The starting design is an antibody Fv modelled against a bacterial rhodanese domain-containing protein. Every structure here is a prediction, and each verdict on binding comes from scoring those computed interfaces, not from measurement.

Target sequence: MAIVRLIEADILKTWLDNDEAIVIDVREPVEYEAEHIKGSHPIPLGELSESHLSIAHGKKIVLHCMLGKRGGAACTKLLDNNPKLDIYNLRGGICAWKEAGFPVEK

Starting design: VH: QVQLQQSGAELMKPGASVKISCKATGYTSTSPAMEWVKQRPGHGLEWIGEIFPYNPFLNYNEKFKGKATFTADTSSNTAYMQLSSLTSEDSAVYYCARDDLLDESTFAYWGQGTSVTVSS VL: DIKMTQSPSSMYASLGERVTITCKASQDLNSLLSWFQQKPGKSPKTLIYRAKFLEDGVPSRFSGSGSGQDYSLTISSLEYEDMGIYYCLQTESFTETFGSGTKLEIK

Folding the sequences together gives this model.
């Protein structure tokens, strides 16, 4: 089992403000449509593959879900296939993002 | 209402294999992880592992690697656990459990349990 | 693997008593800890998720508290229907771990 790197919401906010990262939201479409992090890319866990990571164009890649579980599974699956990937799971998912006071869109 | 319905009790001989099913009903959209839990008589709960059914990701407790194998059929919303090379130590009740997708609950739904008895 | 130490392993308590059950983890769980109740012959039932939130339909006499490595389940006033075995579960790590259980008997 690959070791998944975690990132906290405040660091992700800094990365996004500096255009240093992209966010992949692995939740289902109904969850994304209800609310999401601005600019995040909706790619449900069941559809996600390494080819989707090309959208980063060299930026840091952060995956997230509601609480972190699906995001961790996504990262592990990708890292088990390619251990060199430079990817992160958002610790505590969008719930932690909102608890940190950061905005979501509808 | 979400319900998890497991297959019925199994009486097995040592060395055989058994496959337990867990069908989710009332759950129409996505399939979060299905969890598998073992409980021997007079013992506590032991986590076996989980399956994320789509494009599947399988996460086993190291203790159960080679013993348990998870599969899923997303079209019927059914998860399976196969136990191989059965011994008396495998005699237990086996539960499936699942999180609610839109709820922060962990293991929000539990199956009724499947009793597996391995004769000596 | 995260080690979970649950205590006590069993206890007797009287109706109306305040009961507290604890779980200690070998590392920080970030509040990703759940509490379950299992009555004899029944499947486990989720009581508390994320350390402190009550699952729907769980009586308000149940509460969860704690953070980091130390967590508690409290029953403010014990009722007959509360007899059973209580378990904690950590889900911070991918290798998920139950506590060993606390058998609660009413005297």
């Amino acid at each position: 089992m690959a070791i998944v790197r975690l990132i906290e919401a405040d660091i992700l906010k800094t990365w996004l403000d500096n255009d240093e990262a992209i966010v992949i939201d692995v939740r289902e479409p109904v969850e994304y449509e209800a609310e999401h992090i601005k600019g995040s890319h909706p790619i449900p866990l069941g559809e996600l593959s390494e080819s989707h990571l090309s959208i980063a164009h060299g930026k840091k890649i952060v995956l997230h879900c509601m609480l972190g579980k699906r995001g961790g599974a996504a990262c592990t699956k990708l890292l088990d296939n390619n251990p060199k990937l430079d990817i992160y799971n958002l610790r505590g998912g969008i719930c932690a993002w909102k608890e940190a006071g950061f905005p979501v869109e509808k | 209402q979400v319900q998890l319905q497991q297959s019925g009790a199994e009486l097995m001989k040592p060395g055989a294999s058994v496959k337990i099913s867990c069908k989710a009903t009332g759950y129409t959209s996505t399939s979060p992880a299905m969890e598998w839990v073992k409980q021997r008589p007079g013992h506590g709960l032991e986590w076996i592992g989980e399956i994320f059914p789509y494009n599947p990701f399988l996460n086993y407790n190291e203790k159960f690697k080679g013993k348990a194998t998870f599969t899923a059929d997303t079209s019927s919303n059914t998860a399976y656990m196969q136990l191989s090379s059965l011994t008396s130590e495998d005699s237990a009740v086996y539960y499936c459990a699942r999180d609610d997708l839109l709820d922060e609950s962990t293991f929000a739904y539990w199956g009724q349990g499947t009793s597996v008895t391995v004769s000596s | 693997d995260i080690k979970m130490t649950q205590s006590p392993s069993s206890m007797y308590a009287s109706l109306g008593e305040r009961v507290t059950i604890t779980c200690k983890a070998s590392q920080d769980l970030n509040s990703l800890l759940s509490w379950f109740q299992q009555k004899p012959g029944k499947s486990p039932k989720t009581l508390i998720y994320r350390a402190k939130f009550l699952e729907d339909g769980v009586p308000s006499r149940f509460s969860g508290s704690g953070s980091g490595q130390d967590y508690s389940l409290t029953i403010s006033s014990l009722e007959y229907e509360d007899m059973g075995i209580y378990y904690c579960l950590q889900t911070e790590s991918f290798t998920e771990t139950f506590g060993s259980g606390t058998k609660l008997e009413i005297k």

Residues are numbered sequentially along each chain, not by an antibody scheme. Heavy-chain Glu35, Glu50 and Asp99 and light-chain Glu96 form salt bridges to target Lys69. Nearby, heavy-chain Phe52 and Phe57 and light-chain Phe94 lie against the target helix carrying Ala73, while light-chain Arg50 and Glu92 pair with target Glu99 and Arg91. Each mutant is built from and compared with the reference, the best design so far.

## Mutant 1

What happens with heavy-chain Asn59Tyr, Asp99Tyr and Glu104Leu plus light-chain Glu92Trp? The original residues contact target Met1, Lys69, Leu67 and Arg91, respectively.

Result: Predicted binding is much weaker, and no reliable pose emerges. Trading away acids, including partners of target Lys69 and Arg91, probably spoils the charge match.

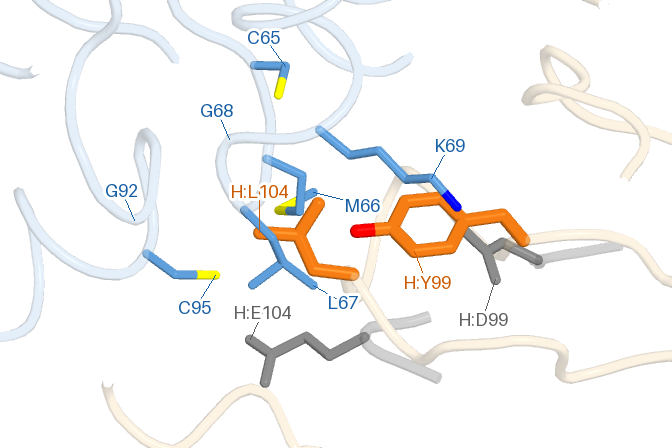
Heavy-chain Glu104Leu and Asp99Tyr are overlaid on the reference pose near target Leu67 and Lys69, with old side chains gray, new ones orange and target residues blue. Dashes in these pictures mark polar contacts in a single prediction; only those that persist from model to model count as bonds in the text.

## Mutant 2

How do heavy-chain Tyr54Ala and Ser105Gly fare with light-chain Asn30Arg? Tyr54 rests on target Gly46 and Asn30 on target Arg91, while Ser105 has no stable partner.

Result: A predicted gain makes this the reference. Light-chain Arg30 forms a salt bridge to target Glu8, despite lying beside the positive Arg91. Heavy-chain Ala54 and Gly105 only graze the target, but Glu104 now reaches target Arg70. The added bridge or a more flexible loop may help.

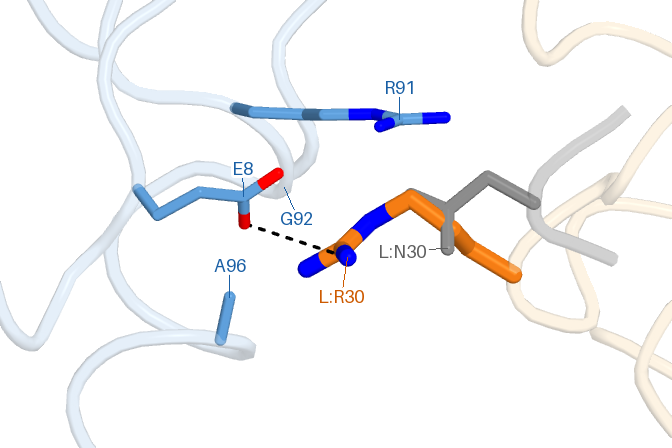
Light-chain Asn30Arg is shown with target Glu8 and Arg91.

## Mutant 3

What comes of heavy-chain Leu101Val with light-chain Arg50Lys and Phe94Tyr? Leu101 brushes target Glu31 and Arg70, Arg50 lies against target Leu67, and Phe94 covers target Gly72.

Result: These conservative replacements are predicted to diminish binding sharply. The contacts persist, and light-chain Tyr94 adds target Met1, so they offer no explanation.

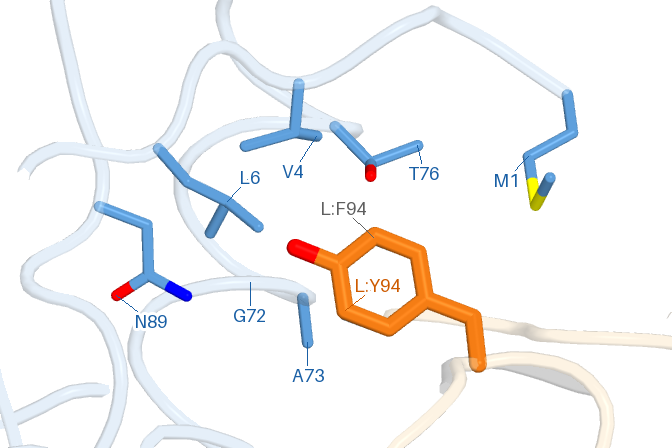
Light-chain Phe94Tyr appears beside target Met1 and Gly72.

## Mutant 4

What about heavy-chain Phe52Glu, Pro56Trp, Asp103Leu and Glu104Asp? Phe52 spans target Leu45, Lys69, Arg70 and Ala73, the Pro56 backbone hydrogen-bonds to target Lys77, and Asp103 skims target Met66 and Leu67. Glu104 hydrogen-bonds to the target backbone from Met66 to Lys69 and pairs with Arg70.

Result: The predicted loss is large, with no dependable pose. Removing a central aromatic ring and shortening a well-connected acid are both plausible causes.

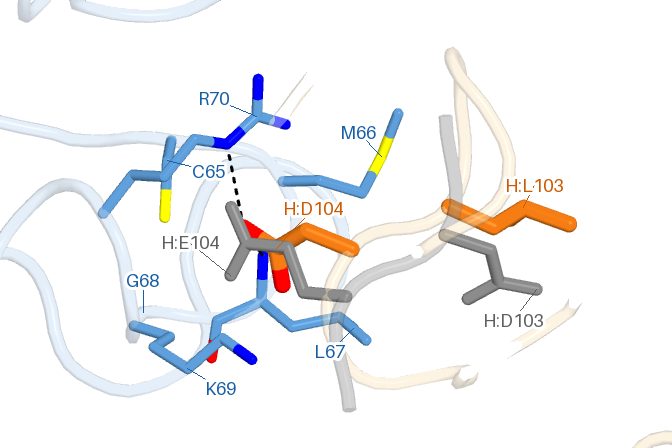
Heavy-chain Glu104Asp and Asp103Leu are drawn with target Cys65 through Arg70.

## Mutant 5

How does the design respond to heavy-chain Leu101Lys and Gly105Glu with light-chain Leu32Tyr and Phe94Tyr? The heavy-chain pair lightly touches target Glu31, Arg70 and Lys69, and the light-chain pair meets target Leu67 and Gly72.

Result: This is expected to be a far weaker binder, and its placement is uncertain. Glutamate at heavy-chain 105 might crowd the acids already around target Lys69.

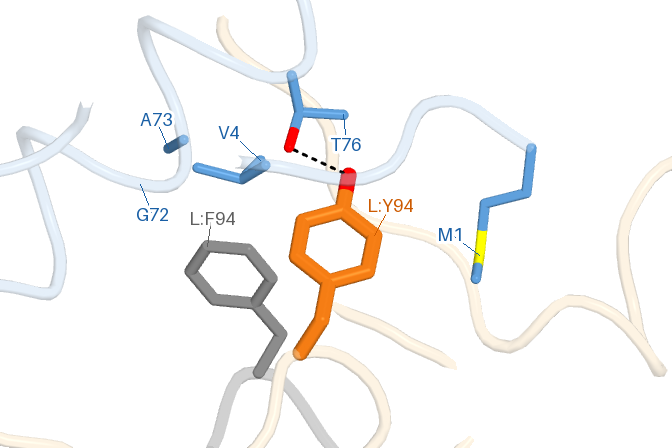
Light-chain Phe94Tyr is shown near target Gly72 and Ala73.

## Mutant 6

What do heavy-chain Ser31Gly, Glu104Asp and Gly105Asn do together? Ser31 hydrogen-bonds to target Glu28, Glu104 grips the target's Cys65–Arg70 stretch, and Gly105 grazes target Lys69.

Result: The set is predicted to be deleterious. Asp104 still touches target Met66 and Leu67 but loses the backbone hydrogen bonds and the Arg70 bridge, suggesting that aspartate is too short. Gly31 also gives up its hydrogen bond, and Asn105 finds no lasting partner.

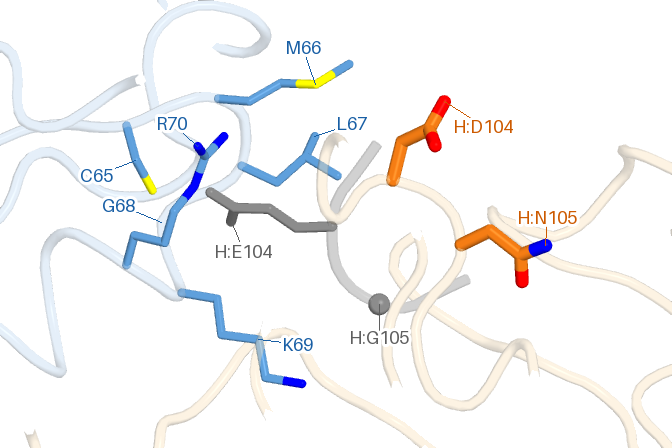
Heavy-chain Glu104Asp and Gly105Asn appear with target Cys65 through Arg70.

## Mutant 7

Where do heavy-chain Ala54Val, Phe57Leu, Leu101Trp and Glu104Tyr lead? Ala54 and Leu101 make glancing contacts, Phe57 lies on target Leu45, Ala73, Ala74 and Lys77, and Glu104 binds the target backbone around Gly68.

Result: Predicted binding falls steeply, leaving no trustworthy pose. Tyrosine cannot mimic a carboxylate's hydrogen bonds and charge, which may account for part of the loss.

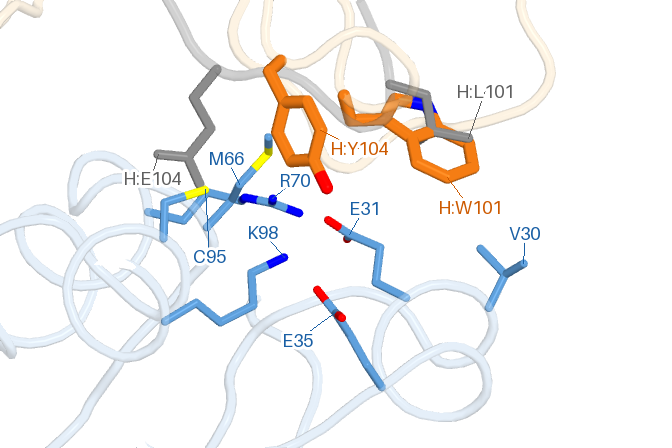
Heavy-chain Glu104Tyr and Leu101Trp are overlaid on the reference pose near target Glu31, Met66 and Arg70.

## Mutant 8

What follows from heavy-chain Ser29His and Glu35Tyr with light-chain Arg30Asp and Arg50Met? In order, the old residues brush target Glu28, bridge to Lys69, bridge to Glu8 and lean on Leu67.

Result: The combination is predicted to be strongly deleterious, and the pose is unresolved. Losing the salt bridges to target Lys69 and Glu8 is a likely contributor.

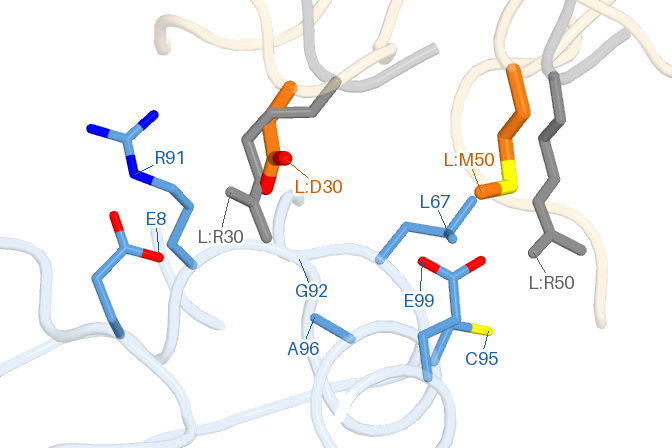
Light-chain Arg30Asp and Arg50Met are shown with target Glu8, Leu67, Arg91 and Glu99.

## Mutant 9

How do heavy-chain Phe57Trp and Glu104Leu work with light-chain Glu92His? Phe57 covers target Ala73 and its neighbours, while the glutamates pair with target Arg70 and Arg91.

Result: A much weaker binder is expected, with no convincing pose. Both target arginines lose an acidic partner, and leucine's side chain cannot accept hydrogen bonds, which may explain the drop.

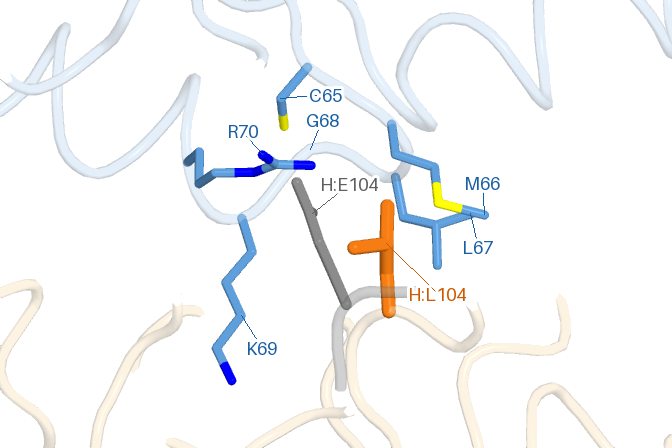
Heavy-chain Glu104Leu is overlaid on the reference pose beside target Cys65 through Arg70.

## Mutant 10

What is the effect of heavy-chain Leu101Arg, Leu102Lys and Gly105Glu plus light-chain Arg30Tyr? The leucines sit by target Glu31, Gly105 is near target Lys69, and Arg30 pairs with target Glu8.

Result: This mutant brings a large predicted loss and cannot be placed reliably. The new positive charges could suit target Glu31, but may be repelled by nearby Arg70.

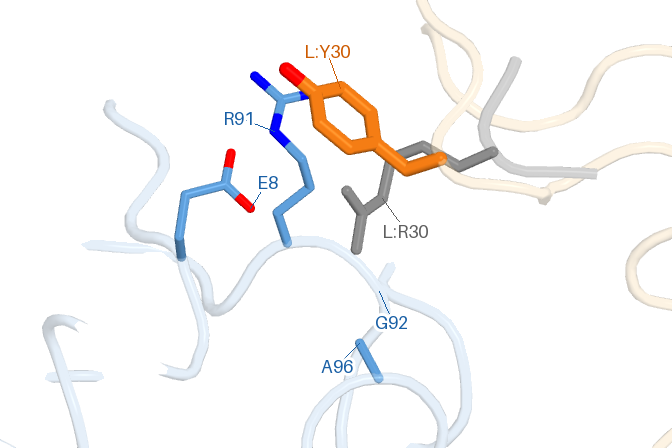
Light-chain Arg30Tyr is drawn near target Glu8 and Arg91.

## Mutant 11

What if heavy-chain Ser31Pro, Asn55His and Leu102Phe join light-chain Phe94Tyr? Ser31 hydrogen-bonds to target Glu28, and Asn55 to target Leu48 and Lys77. Leu102 touches target Glu31, and Phe94 target Gly72.

Result: Predicted binding is far weaker. Heavy-chain Phe102 and light-chain Tyr94 broaden their contacts, but heavy-chain Pro31 disengages and His55 swaps the old hydrogen bonds for one to the target Gly46 backbone. Heavy-chain Phe52 also slips off target Lys69. The extra packing apparently cannot compensate.

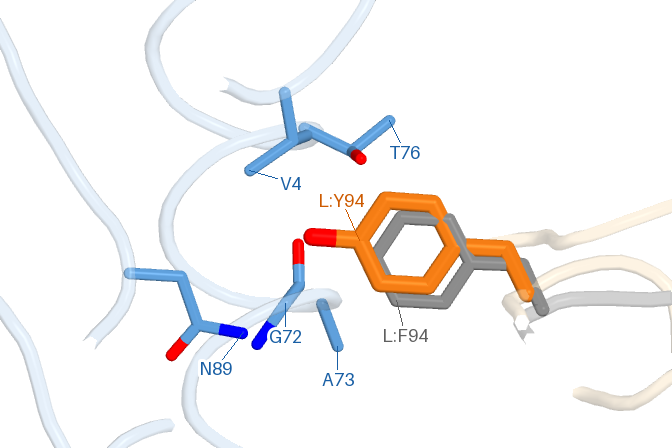
Light-chain Phe94Tyr appears with target Val4 and Gly72.

## Mutant 12

How do heavy-chain Asn55Asp and Phe57Tyr combine with light-chain Arg50Gln and Phe94Ala? Asn55 and Phe57 both engage target Lys77, while Arg50 meets target Leu67 and Phe94 target Gly72.

Result: They are predicted to diminish binding greatly. Heavy-chain Asp55 gains a salt bridge to target Lys77 but loses asparagine's hydrogen bonds, Tyr57 shifts toward target Thr76, and light-chain Ala94 falls out of contact. The new charge pair seems not to offset these changes.

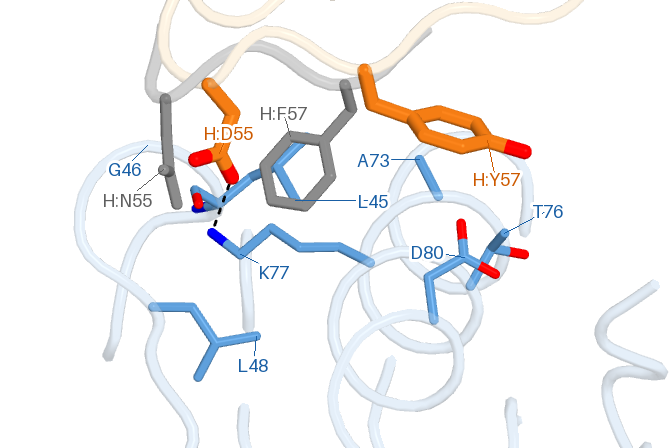
Heavy-chain Asn55Asp and Phe57Tyr are shown with target Ala73, Thr76 and Lys77.

## Mutant 13

What happens with heavy-chain Leu101Val and light-chain Leu32Phe and Glu96Asp? Leu101 skims target Glu31 and Arg70, Leu32 rests on target Leu67, and Glu96 bridges to target Lys69.

Result: The set is predicted to be neutral, so the reference stays. Light-chain Phe32 and Asp96 keep their partners, while heavy-chain Val101 loses contact. Heavy-chain Glu35 lets go of target Lys69, but Asn59 gains a hydrogen bond to that lysine's backbone, so gains and losses may cancel.

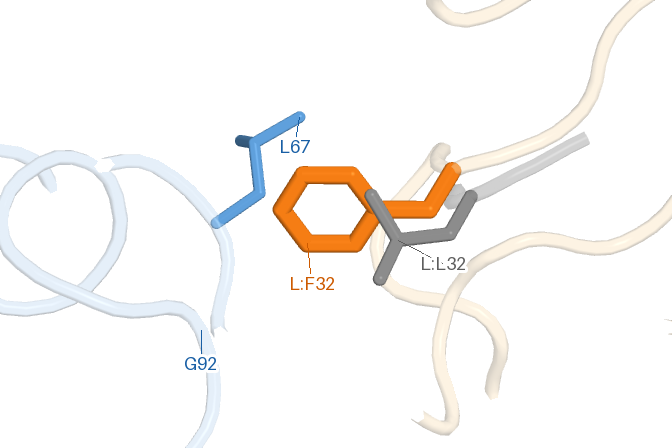
Light-chain Leu32Phe is drawn beside target Leu67.

## Mutant 14

What about heavy-chain Asp99Glu and Asp103Asn with light-chain Glu92Asp and Phe94Gln? Asp99 and Glu92 pair with target Lys69 and Arg91, Asp103 brushes target Met66 and Leu67, and Phe94 covers target Gly72.

Result: Predicted binding is essentially unchanged, and the reference stands. Both salt bridges survive, suggesting that charge matters more than length at these positions. Light-chain Gln94 trades packing for a hydrogen bond to target Thr76.

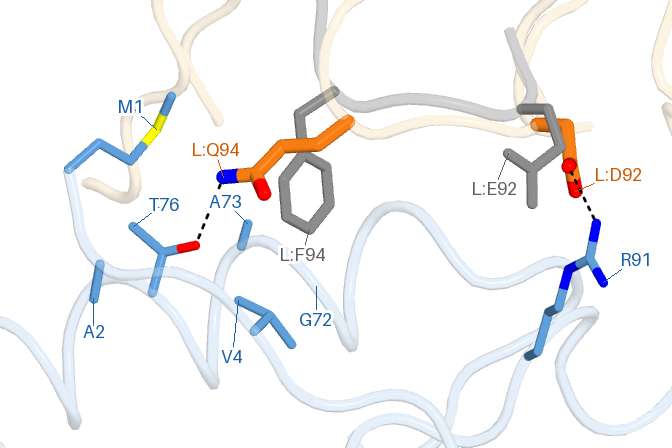
Light-chain Phe94Gln and Glu92Asp appear with target Thr76 and Arg91.

## Mutant 15

What comes of heavy-chain Pro32Phe and Pro56Gly with light-chain Phe94Trp? Pro32 has no stable partner, the Pro56 backbone hydrogen-bonds to target Lys77, and Phe94 lies on target Gly72.

Result: The trio is predicted to boost binding greatly and becomes the reference. Heavy-chain Phe32 settles against target Arg70, and light-chain Trp94 stays over Gly72, where the missing side chain leaves room for a broad ring. Heavy-chain Gly56 only grazes target Lys77, but Ala54 now meets target Leu45 and Asn55 hydrogen-bonds to the Ala73 backbone. Added aromatic surface and a more flexible loop may both contribute.

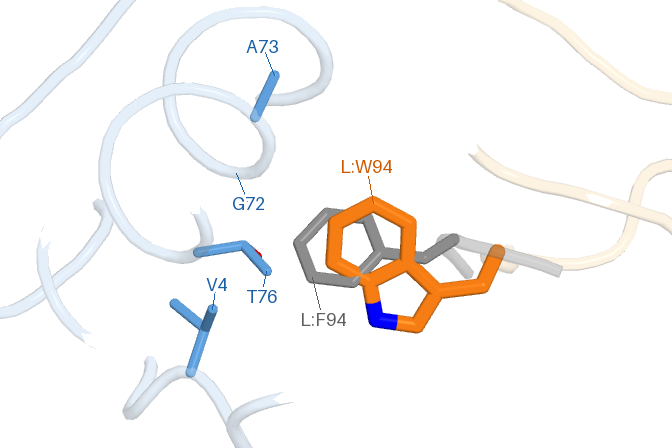
Light-chain Phe94Trp is shown with target Gly72, Ala73 and Thr76.

## Mutant 16

How do heavy-chain Ser29Thr, Leu58Ile and Asp103Ser fare with light-chain Leu29Ile? Ser29 hydrogen-bonds to target Glu28, Asp103 touches target Met66, and neither leucine has a steady target partner.

Result: The replacements are predicted to be beneficial and are carried forward in a new reference. Heavy-chain Thr29 loses the hydrogen bond, Ser103 makes only light contact, and the isoleucines stay off the target. The contacts do not explain this gain.

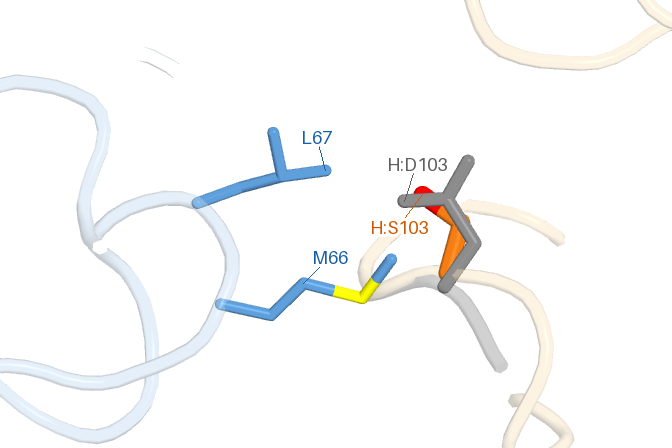
Heavy-chain Asp103Ser is drawn beside target Met66 and Leu67.

## Mutant 17

What do heavy-chain Phe52Asp, Ala54Phe and Leu102Ile do alongside light-chain Arg30His? Phe52 lies across target Lys69, Arg70 and Ala73. The others touch target Leu45, Met66 and Arg91, respectively.

Result: Predicted binding is much weaker, with no credible pose. As in mutant 4, an acid replaces heavy-chain Phe52, suggesting that charge cannot substitute for its ring.

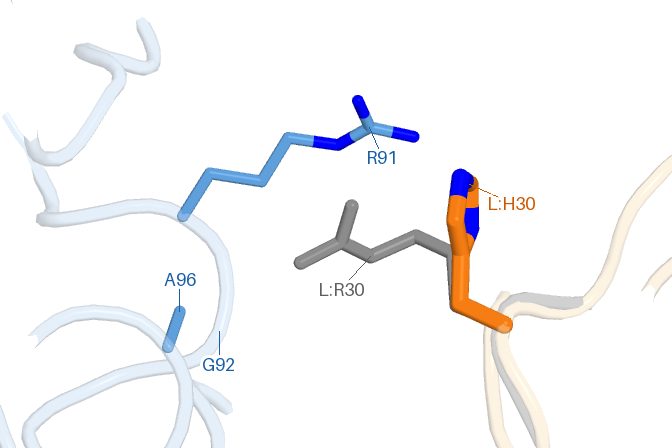
Light-chain Arg30His is overlaid on the reference pose near target Arg91.

## Mutant 18

How does the design respond to heavy-chain Phe32Tyr, Phe57Asn and Phe107Met with light-chain Arg30Glu? Phe32 meets target Arg70, and Phe57 covers target Met1, Ala73 and Thr76. Phe107 has no steady target contact, and Arg30 adjoins target Arg91.

Result: The predicted loss is large and the pose uncertain. Light-chain Glu30 would remove a like-charge pairing, but losing the hydrophobic cover of heavy-chain Phe57 may cost more.

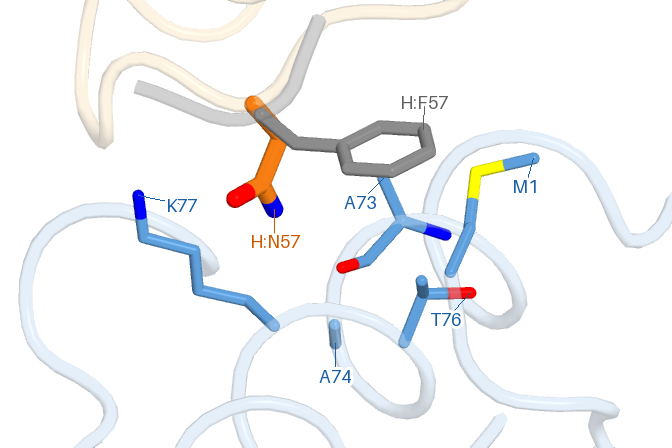
Heavy-chain Phe57Asn is overlaid on the reference pose near target Met1, Ala73 and Thr76.

## What this target wants

The best design is mutant 16, which has a confidently modelled interface and is expected to be a far stronger binder than the start. It carries heavy-chain Ser29Thr, Pro32Phe, Tyr54Ala, Pro56Gly, Leu58Ile, Asp103Ser and Ser105Gly, with light-chain Leu29Ile, Asn30Arg and Phe94Trp.

Final design: VH: QVQLQQSGAELMKPGASVKISCKATGYTTTSFAMEWVKQRPGHGLEWIGEIFPANGFINYNEKFKGKATFTADTSSNTAYMQLSSLTSEDSAVYYCARDDLLSEGTFAYWGQGTSVTVSS VL: DIKMTQSPSSMYASLGERVTITCKASQDIRSLLSWFQQKPGKSPKTLIYRAKFLEDGVPSRFSGSGSGQDYSLTISSLEYEDMGIYYCLQTESWTETFGSGTKLEIK

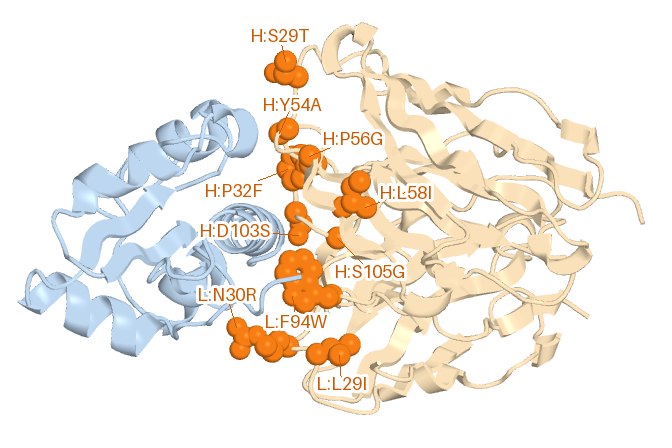
The final complex shows the target in pale blue and the binder in pale orange, with side chains that differ from the start as orange spheres.

Replacements always come in groups here, so preferences at single positions are inferences. The predictions favor acids around target Lys69, supplied by heavy-chain Glu35 and Glu50 and light-chain Glu96, and another at light-chain 92 for target Arg91. They also favor glutamate at heavy-chain 104, long enough to reach the target's Leu67–Lys69 backbone and Arg70.

Around this charged centre, the predictions favor phenylalanines at heavy-chain 32, 52 and 57 over target Arg70 and Ala73, and tryptophan at light-chain 94 over target Gly72. Heavy-chain Ser31 and Asn55 provide hydrogen bonds, while small residues appear to suit heavy-chain 54, 56 and 105. Light-chain Arg50 serves target Leu67 and Glu99, and light-chain Arg30 is worth keeping despite its proximity to target Arg91.

The changes to avoid are those seen only in predicted losses: shortening or neutralizing heavy-chain Glu104, putting an acid at heavy-chain 52, replacing heavy-chain Phe57 or either of those light-chain arginines, and placing tyrosine at light-chain 94.